The target is a DUF2007 domain-containing protein from Cytophagales, possibly a single domain of it: MPQWEKLYESPIGYRAEMVRIALESNNIPTVVLNKKDSSYLFGHFEVYVYHEHVIQALIVMEQSNIE

The starting binder is a nanobody (VHH): QVQLVESGGGLVQPGGSLRLSCAASGFSISDSPTSWVRQAPGEGFEWVSSIFDDGNRYDGDSAKGRFTTSRDDAKNTLYLQMSNLQPEDTGVYYCATPEEWDPYTRRLSWGQGTQVTVSS

Modelled complex:
């Protein structure tokens, strides 16, 4: 069973979604988890990829200038 | 500090072969994933292949069947054996490895690159 690794996190949801779109456009399966509380004042969004895709994902994020 | 130095690039004819080297220092390549990445003129970066610290290899579509990634732990060096090269393989080839152990923030260290030119 593949292991999911946290690749990226941001309190700003559209940043996590931009990461997801960039990764999926490069055929890297991606999961985004919303870890904000109900008030949306605290927490963040987390982006996960399979362990074997971590390096490929970092390369995609580098060329997309995503922090 | 992490350093990566690529070499072995050059000018080859279509159908030719090259072997690229990536000499690593400041870390052991047996302890960290290391990857080949290329950039064609006017294009973005394309992942070519990776070898992980456990020895598992993962190849991109462009490498499958033609390129073989390997490493020599004693020399701390990553290799890319390229065969049946075509003009679309032209570009700068880099090796890259994660710079930090921080699970929340990961950055890549890149070499300077080595030029591969396949000219008909």
């Amino acid at each position: 069973m593949p292991q999911w690794e946290k690749l990226y996190e941001s309190p700003i949801g559209y940043r996590a979604e931009m990461v997801r779109i960039a990764l999926e456009s490069n055929n890297i399966p991606t999961v985004v988890l919303n870890k904000k509380d109900s008030s949306y004042l605290f927490g963040h969004f987390e982006v996960y990829v399979y362990h074997e895709h971590v390096i490929q994902a970092l390369i995609v994020m580098e060329q997309s200038n995503i922090e | 500090q992490v350093q990566l130095v690529e070499s072995g690039g050059g000018l080859v004819q279509p159908g030719g072969s090259l072997r690229l080297s990536c000499a690593a220092s400041g870390f052991s390549i047996s302890d960290s994933p290391t990857s080949w990445v290329r950039q064609a003129p006017g294009e973005g970066f394309e992942w070519v292949s990776s070898i992980f610290d456990d020895g598992n290899r993962y190849d991109g579509d462009s490498a499958k069947g033609r390129f073989t990634t390997s490493r020599d732990d004693a020399k701390n060096t990553l290799y890319l054996q390229m065969s049946n090269l075509q003009p679309e393989d032209t570009g700068v080839y880099y090796c890259a490895t994660p710079e930090e152990w921080d699970p929340y923030t990961r950055r890549l260290s890149w070499g300077q690159g080595t030029q591969v030119t396949v000219s008909s």

The site on the target spans a helical stretch from H51 to Q63, a strand from K6 to E9, and loop residues I66 and E67. At the start, binder P33, V37, W47, P98, R106, L108 and W110 cover the hydrophobic helical patch formed by target I55, L58 and I59. Numbering runs sequentially along each chain and follows no antibody scheme. All structures and binding effects here are computed predictions, not experimental measurements.

Q: What does Y104L, in the binder's CDR3, do to the starting design?

A: It is predicted to diminish binding. The tyrosine rests against target K6, whereas the leucine variant cannot be placed reliably on the target. Losing a flat ring with a polar group may matter, but there are no new contacts to check this against. The starting design remains the running best.

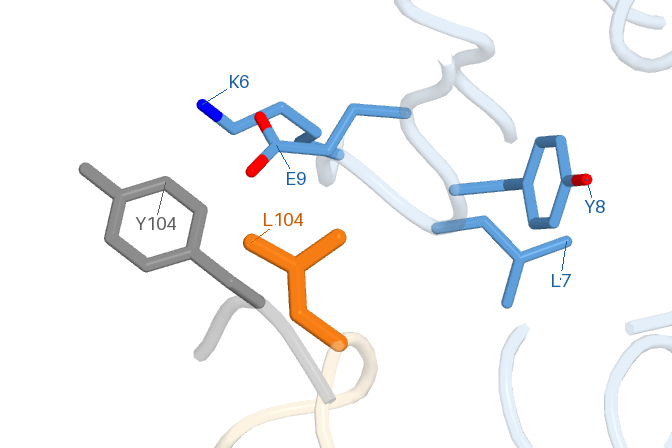
Y104L is shown with the old side chain in gray, the new one in orange, and target K6, L7, Y8 and E9 in blue. Here and below, any dashes link polar atoms that lie close in one sampled model; some don't hold up in repeat predictions, and the text doesn't count them.

Q: How does Y58H+Y104W, which exchanges rings in CDR2 and CDR3, compare?

A: This variant is inferior by the score and is dropped. Beforehand, binder Y58 lies against target E52 and Y104 against target K6. Afterwards the binding mode is uncertain, and neither mutation can be blamed separately.

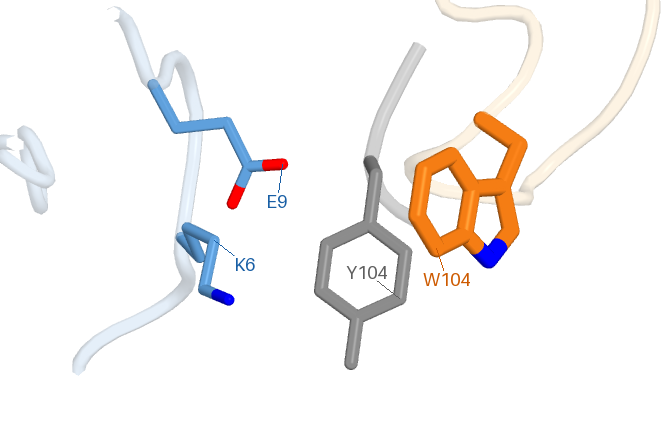
Y104W is overlaid on the earlier design's pose, beside target K6 and E9.

Q: What follows from T105R in CDR3?

A: Predicted affinity is higher, and this becomes the running best. The threonine has no lasting contact, but the arginine reaches target Y8, M61 and E67, forms a salt bridge with E62 and hydrogen-bonds to the backbone of I66. Its length and positive charge probably suit this acidic corner. The binder also shifts, bringing its S35, P98 and W101 against target I55, L58 and K6, respectively.

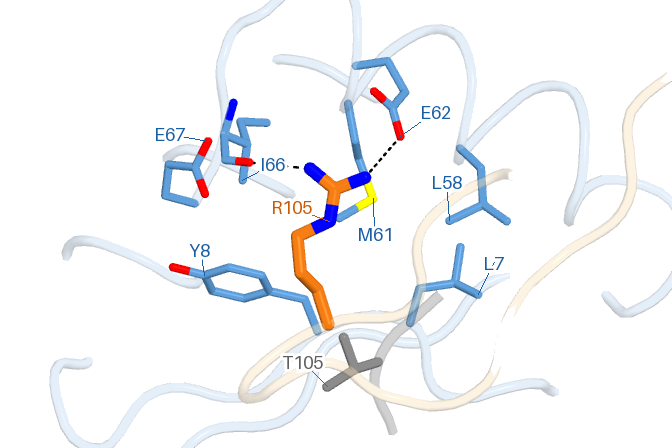
T105R is shown among target Y8, M61, E62, I66 and E67.

Q: What is the effect of R106E+R107K, just along the same loop?

A: The modelled interface deteriorates, so both arginines stay. In the running best, R106 lies against target L7 and shares a backbone hydrogen bond with it, while R107 forms a salt bridge with target E67. The variant has no dependable pose. Reversing a charge near several target glutamates is a plausible cause, although the shorter lysine could contribute.

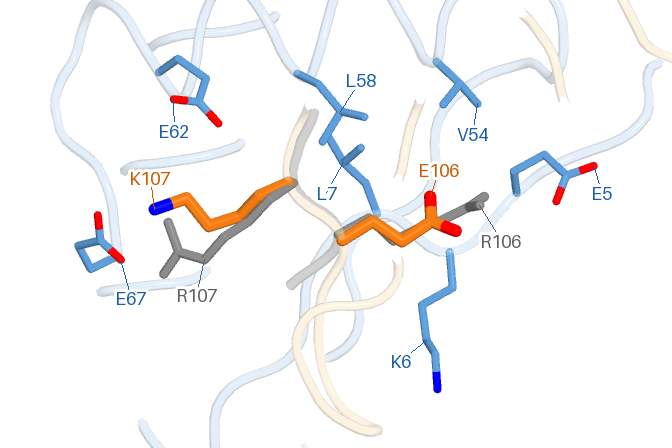
R106E+R107K is shown with target E5, L7, L58, E62 and E67.

Q: How does the binder respond to S35V+P98Y, in CDR1 and CDR3?

A: Predicted affinity is lower, and the pair is discarded. Binder S35 and P98 both touch target I55, and P98 also meets L58. The variant's placement is unclear, but added bulk at either position may crowd the helix.

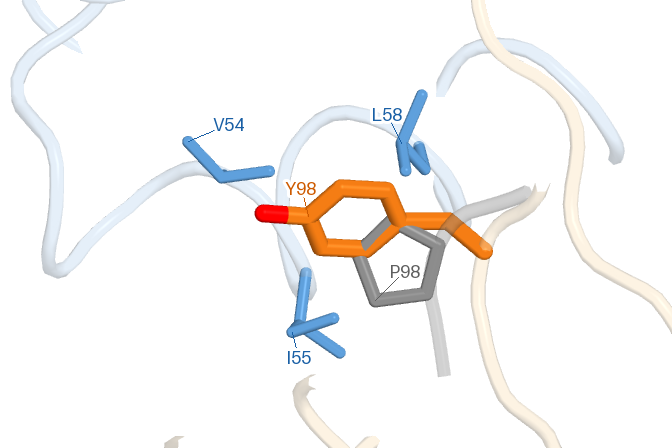
P98Y is shown next to target V54, I55 and L58.

Q: What comes of P33L+Y104H, also in CDR1 and CDR3?

A: The pair is predicted to boost binding and joins the running best. Where P33 touches target I55, leucine covers both V54 and I55. H104 keeps the backbone hydrogen bond that Y104 now makes with target E9, and adds packing and further hydrogen bonding to that residue. Elsewhere, binder W47 gains target I55 and Y58 packs against and hydrogen-bonds to target H51, while W101 leaves the target strand. Wider hydrophobic cover and a polar partner for E9 could each help, but their effects are not separated.

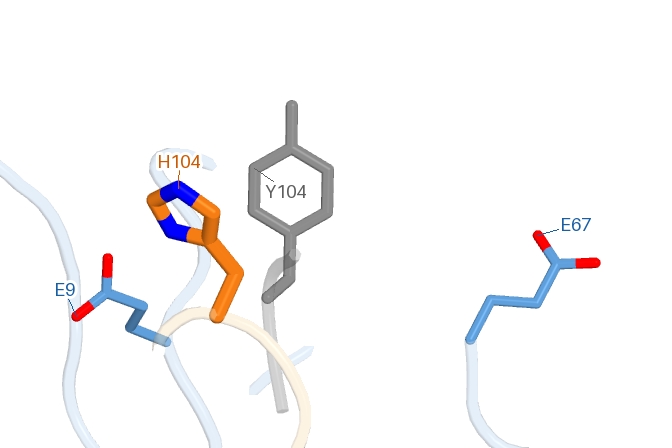
Y104H is shown with target E9 and E67.

Q: What happens with F52D in CDR2?

A: The modelled interface improves, and the mutation is carried forward. Phenylalanine leans on target H51 and E52, whereas aspartate hydrogen-bonds to H51, which loses its hydrogen bond to binder Y58. Binder R106 also gains a salt bridge with target E5. This polar end of the helix may prefer a small hydrogen-bond acceptor to a hydrophobic ring.

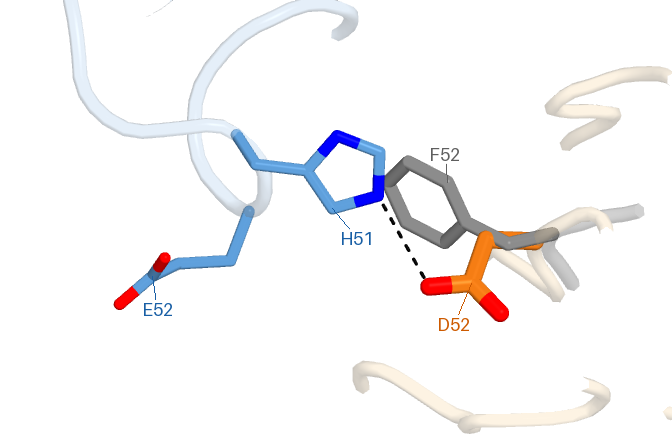
F52D is shown beside target H51 and E52.

Q: How does Y58F, which removes a hydroxyl from CDR2, fare?

A: Predicted affinity is about the same, and the running best keeps tyrosine. Either ring lies against target H51 and E52, suggesting that the hydroxyl adds little once binder D52 supplies the hydrogen bond to H51.

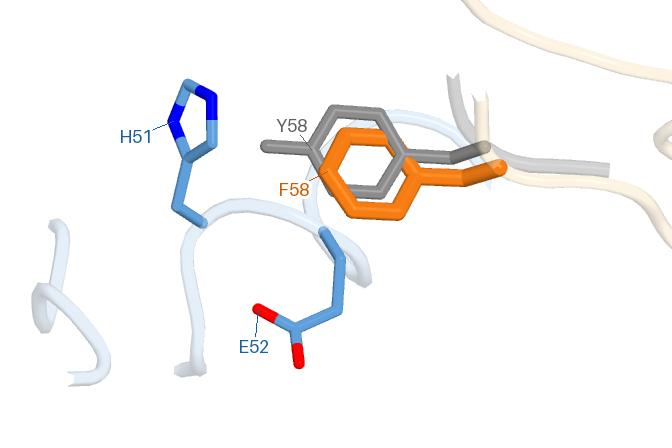
Y58F is shown alongside target H51 and E52.

Q: What does S35F do in CDR1?

A: The modelled interface deteriorates sharply, so serine stays. Phenylalanine touches target I59 as well as I55, and binder W101 returns to the strand. However, binder L33 loses target V54, D52 loses its hydrogen bond to target H51, and Y58 no longer rests on that histidine. The large ring may act as a wedge, gaining local contact while disturbing the fit further along the helix.

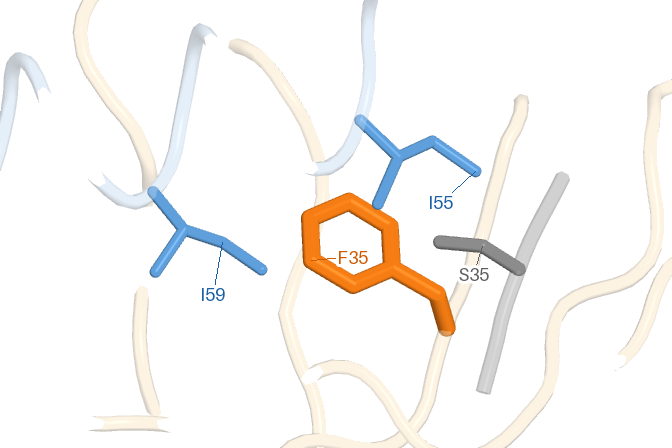
S35F is shown with target I55 and I59.

Q: Where does D52G+R105G, in CDR2 and CDR3, leave the design?

A: It is far inferior by the score and is set aside. G52 offers nothing in place of the hydrogen bond to target H51. R105 packs against target Y8 and M61 and bonds to the backbones of M61 and I66, whereas G105 only grazes L7 and Y8. Its neighbors H104 and R106 lose packing on the strand too. Either missing side chain, or the added flexibility, could account for the drop.

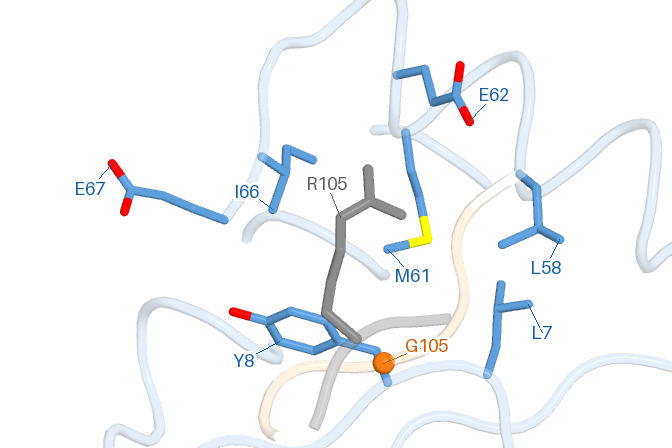
R105G is shown with target L7, Y8, M61, E62 and I66.

Q: What is the result of T34V in CDR1?

A: The variant is roughly level by the score, and the running best stands. Neither threonine nor the similarly shaped valine holds a contact with the target, which fits the outcome.

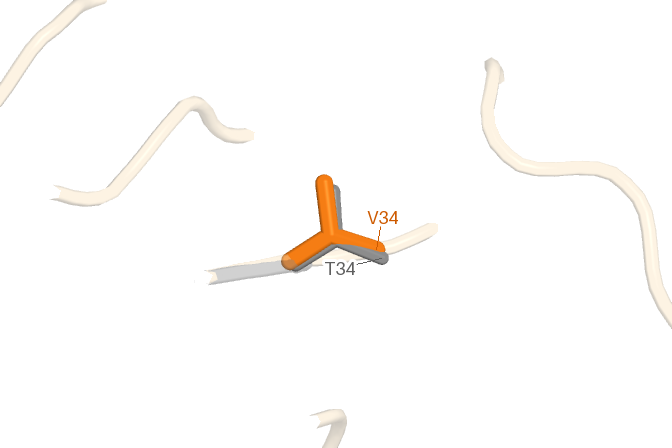
T34V is shown with no target residue near enough to draw.

Q: How does S28A+P103G, in CDR1 and CDR3, turn out?

A: It is superior by the score and becomes the running best. Position 28 has no stable contact in either form, and position 103 only brushes the target strand, so their own contacts do not explain the result. Elsewhere, binder W101 gains target K6, L7 and Y8, while H104 loses packing on target E9, R105 loses packing on target M61, and R106 loses its salt bridge to target E5. Glycine may let CDR3 settle differently, though a role for S28A cannot be excluded.

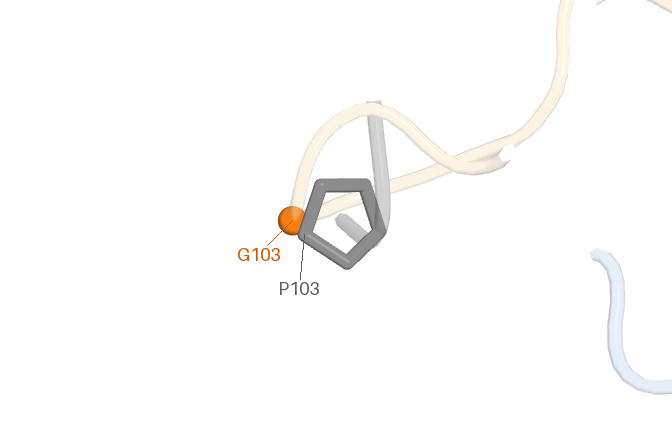
P103G is shown without target residues, as none lies close enough.

Q: What does R105N+L108Y do within CDR3?

A: Predicted affinity is much lower, and neither mutation is kept. In the running best, R105 contacts target Y8 and the I66 backbone, while L108 sits on target L58 and I59 and bonds through its backbone to E62. No trustworthy pose emerges for the variant. Asparagine may lack the reach, tyrosine may be too bulky, or both.

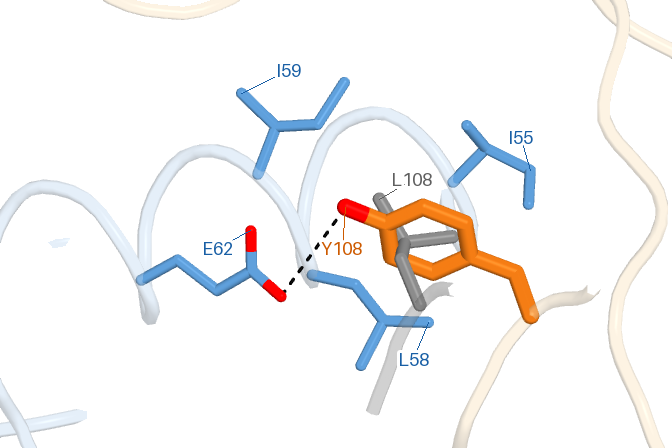
L108Y is shown with target I55, L58, I59 and E62.

Q: What about D52V+R107I, in CDR2 and CDR3?

A: The pair is predicted to diminish binding greatly and is rejected. Valine still touches target H51 but cannot reproduce aspartate's hydrogen bond, and isoleucine loses the arginine's faint contact with target L58 and E62. Among other rearrangements, binder L33 replaces Y58 against H51, and F45 loses its backbone hydrogen bond to target Q63. The missing bond to H51 is a likely contributor, but the two mutations are not tested apart.

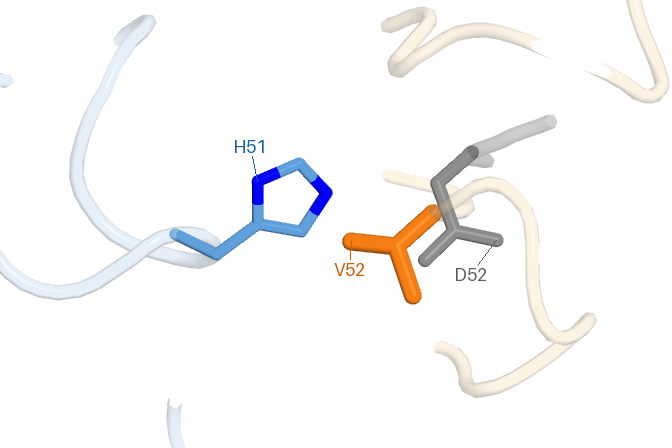
D52V is shown beside target H51.

Q: How does W101E in CDR3 affect the design?

A: The modelled interface deteriorates, so tryptophan is retained. Its broad ring spans target K6, L7, Y8 and E9, whereas glutamate finds no lasting partner, even with K6 nearby. Binder H104, R105 and R106 regain some contacts, but H104 loses a hydrogen bond to the target E9 backbone and L108 loses target I59. Broad packing seems to serve this position better than a negative charge.

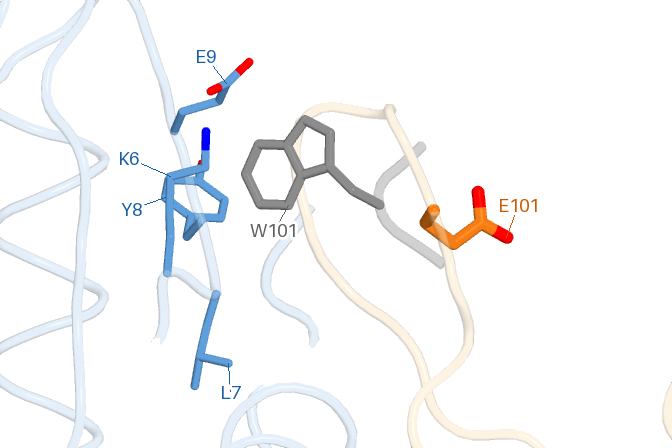
W101E is shown along target K6, L7, Y8 and E9.

Q: What happens when S35P+R105P places prolines in CDR1 and CDR3?

A: The variant is far inferior by the score, leaving the running best unchanged. It replaces the serine on target I55 and the arginine that reaches target Y8 and I66, and its own placement is unreliable. Proline restricts the backbone and removes an amide hydrogen, so either mutation might also distort the binder locally.

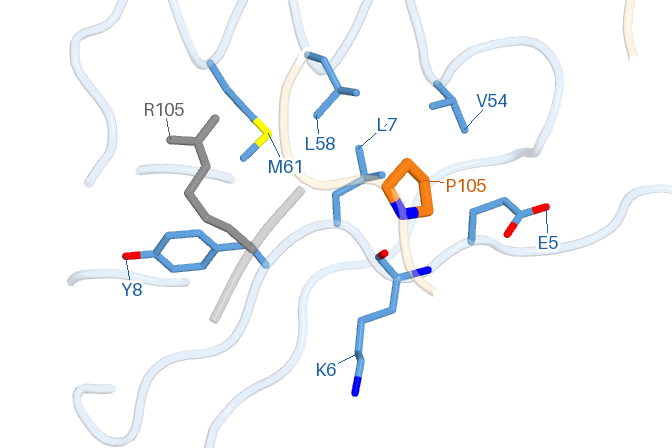
R105P is overlaid on the earlier design's pose, near target L7, Y8, L58 and M61.

The overall best design carries S28A+P33L+F52D+P103G+Y104H+T105R. It is far superior to the start by the score, and its interface is predicted with confidence.

Its sequence is: QVQLVESGGGLVQPGGSLRLSCAASGFAISDSLTSWVRQAPGEGFEWVSSIDDDGNRYDGDSAKGRFTTSRDDAKNTLYLQMSNLQPEDTGVYYCATPEEWDGHRRRLSWGQGTQVTVSS

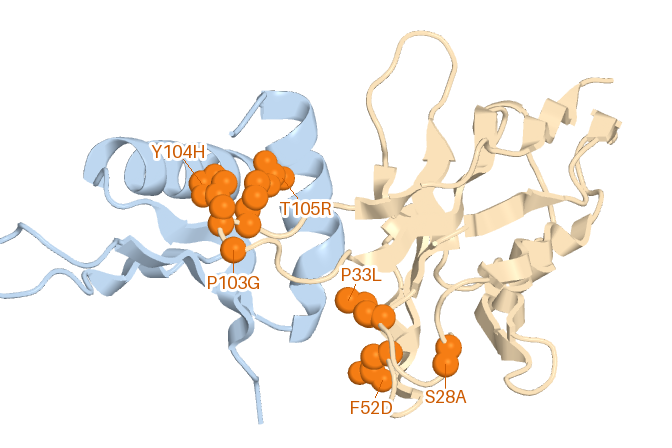
The whole final complex is shown with the target in pale blue, the binder in pale orange, and side chains that differ from the start as orange spheres.

Against this target, the predictions favor a close hydrophobic fit over V54, I55, L58 and I59. Binder L33, P98 and L108 supply it together with framework V37, W47 and W110, with a small serine at 35. At the polar end of the helix, they favor a hydrogen-bond partner for target H51, such as binder D52, beside an aromatic ring at 58, where tyrosine and phenylalanine do about equally well.

Along the target strand, the favored CDR3 has a broad aromatic side chain at 101 and backbone hydrogen bonds from H104 and R106 to target E9 and L7, perhaps helped by flexibility at 103. A long, positive arginine at 105 reaches across to target Y8 and the I66 backbone.

The clearest things to avoid, by these predictions, are a bulky ring at binder position 35 and glutamate at 101, while leucine at 104 fares poorly in the starting design. Paired mutations also argue, less directly, against replacing R105, removing the polar side chain at 52, reversing the charge at 106, or enlarging 98 and 108.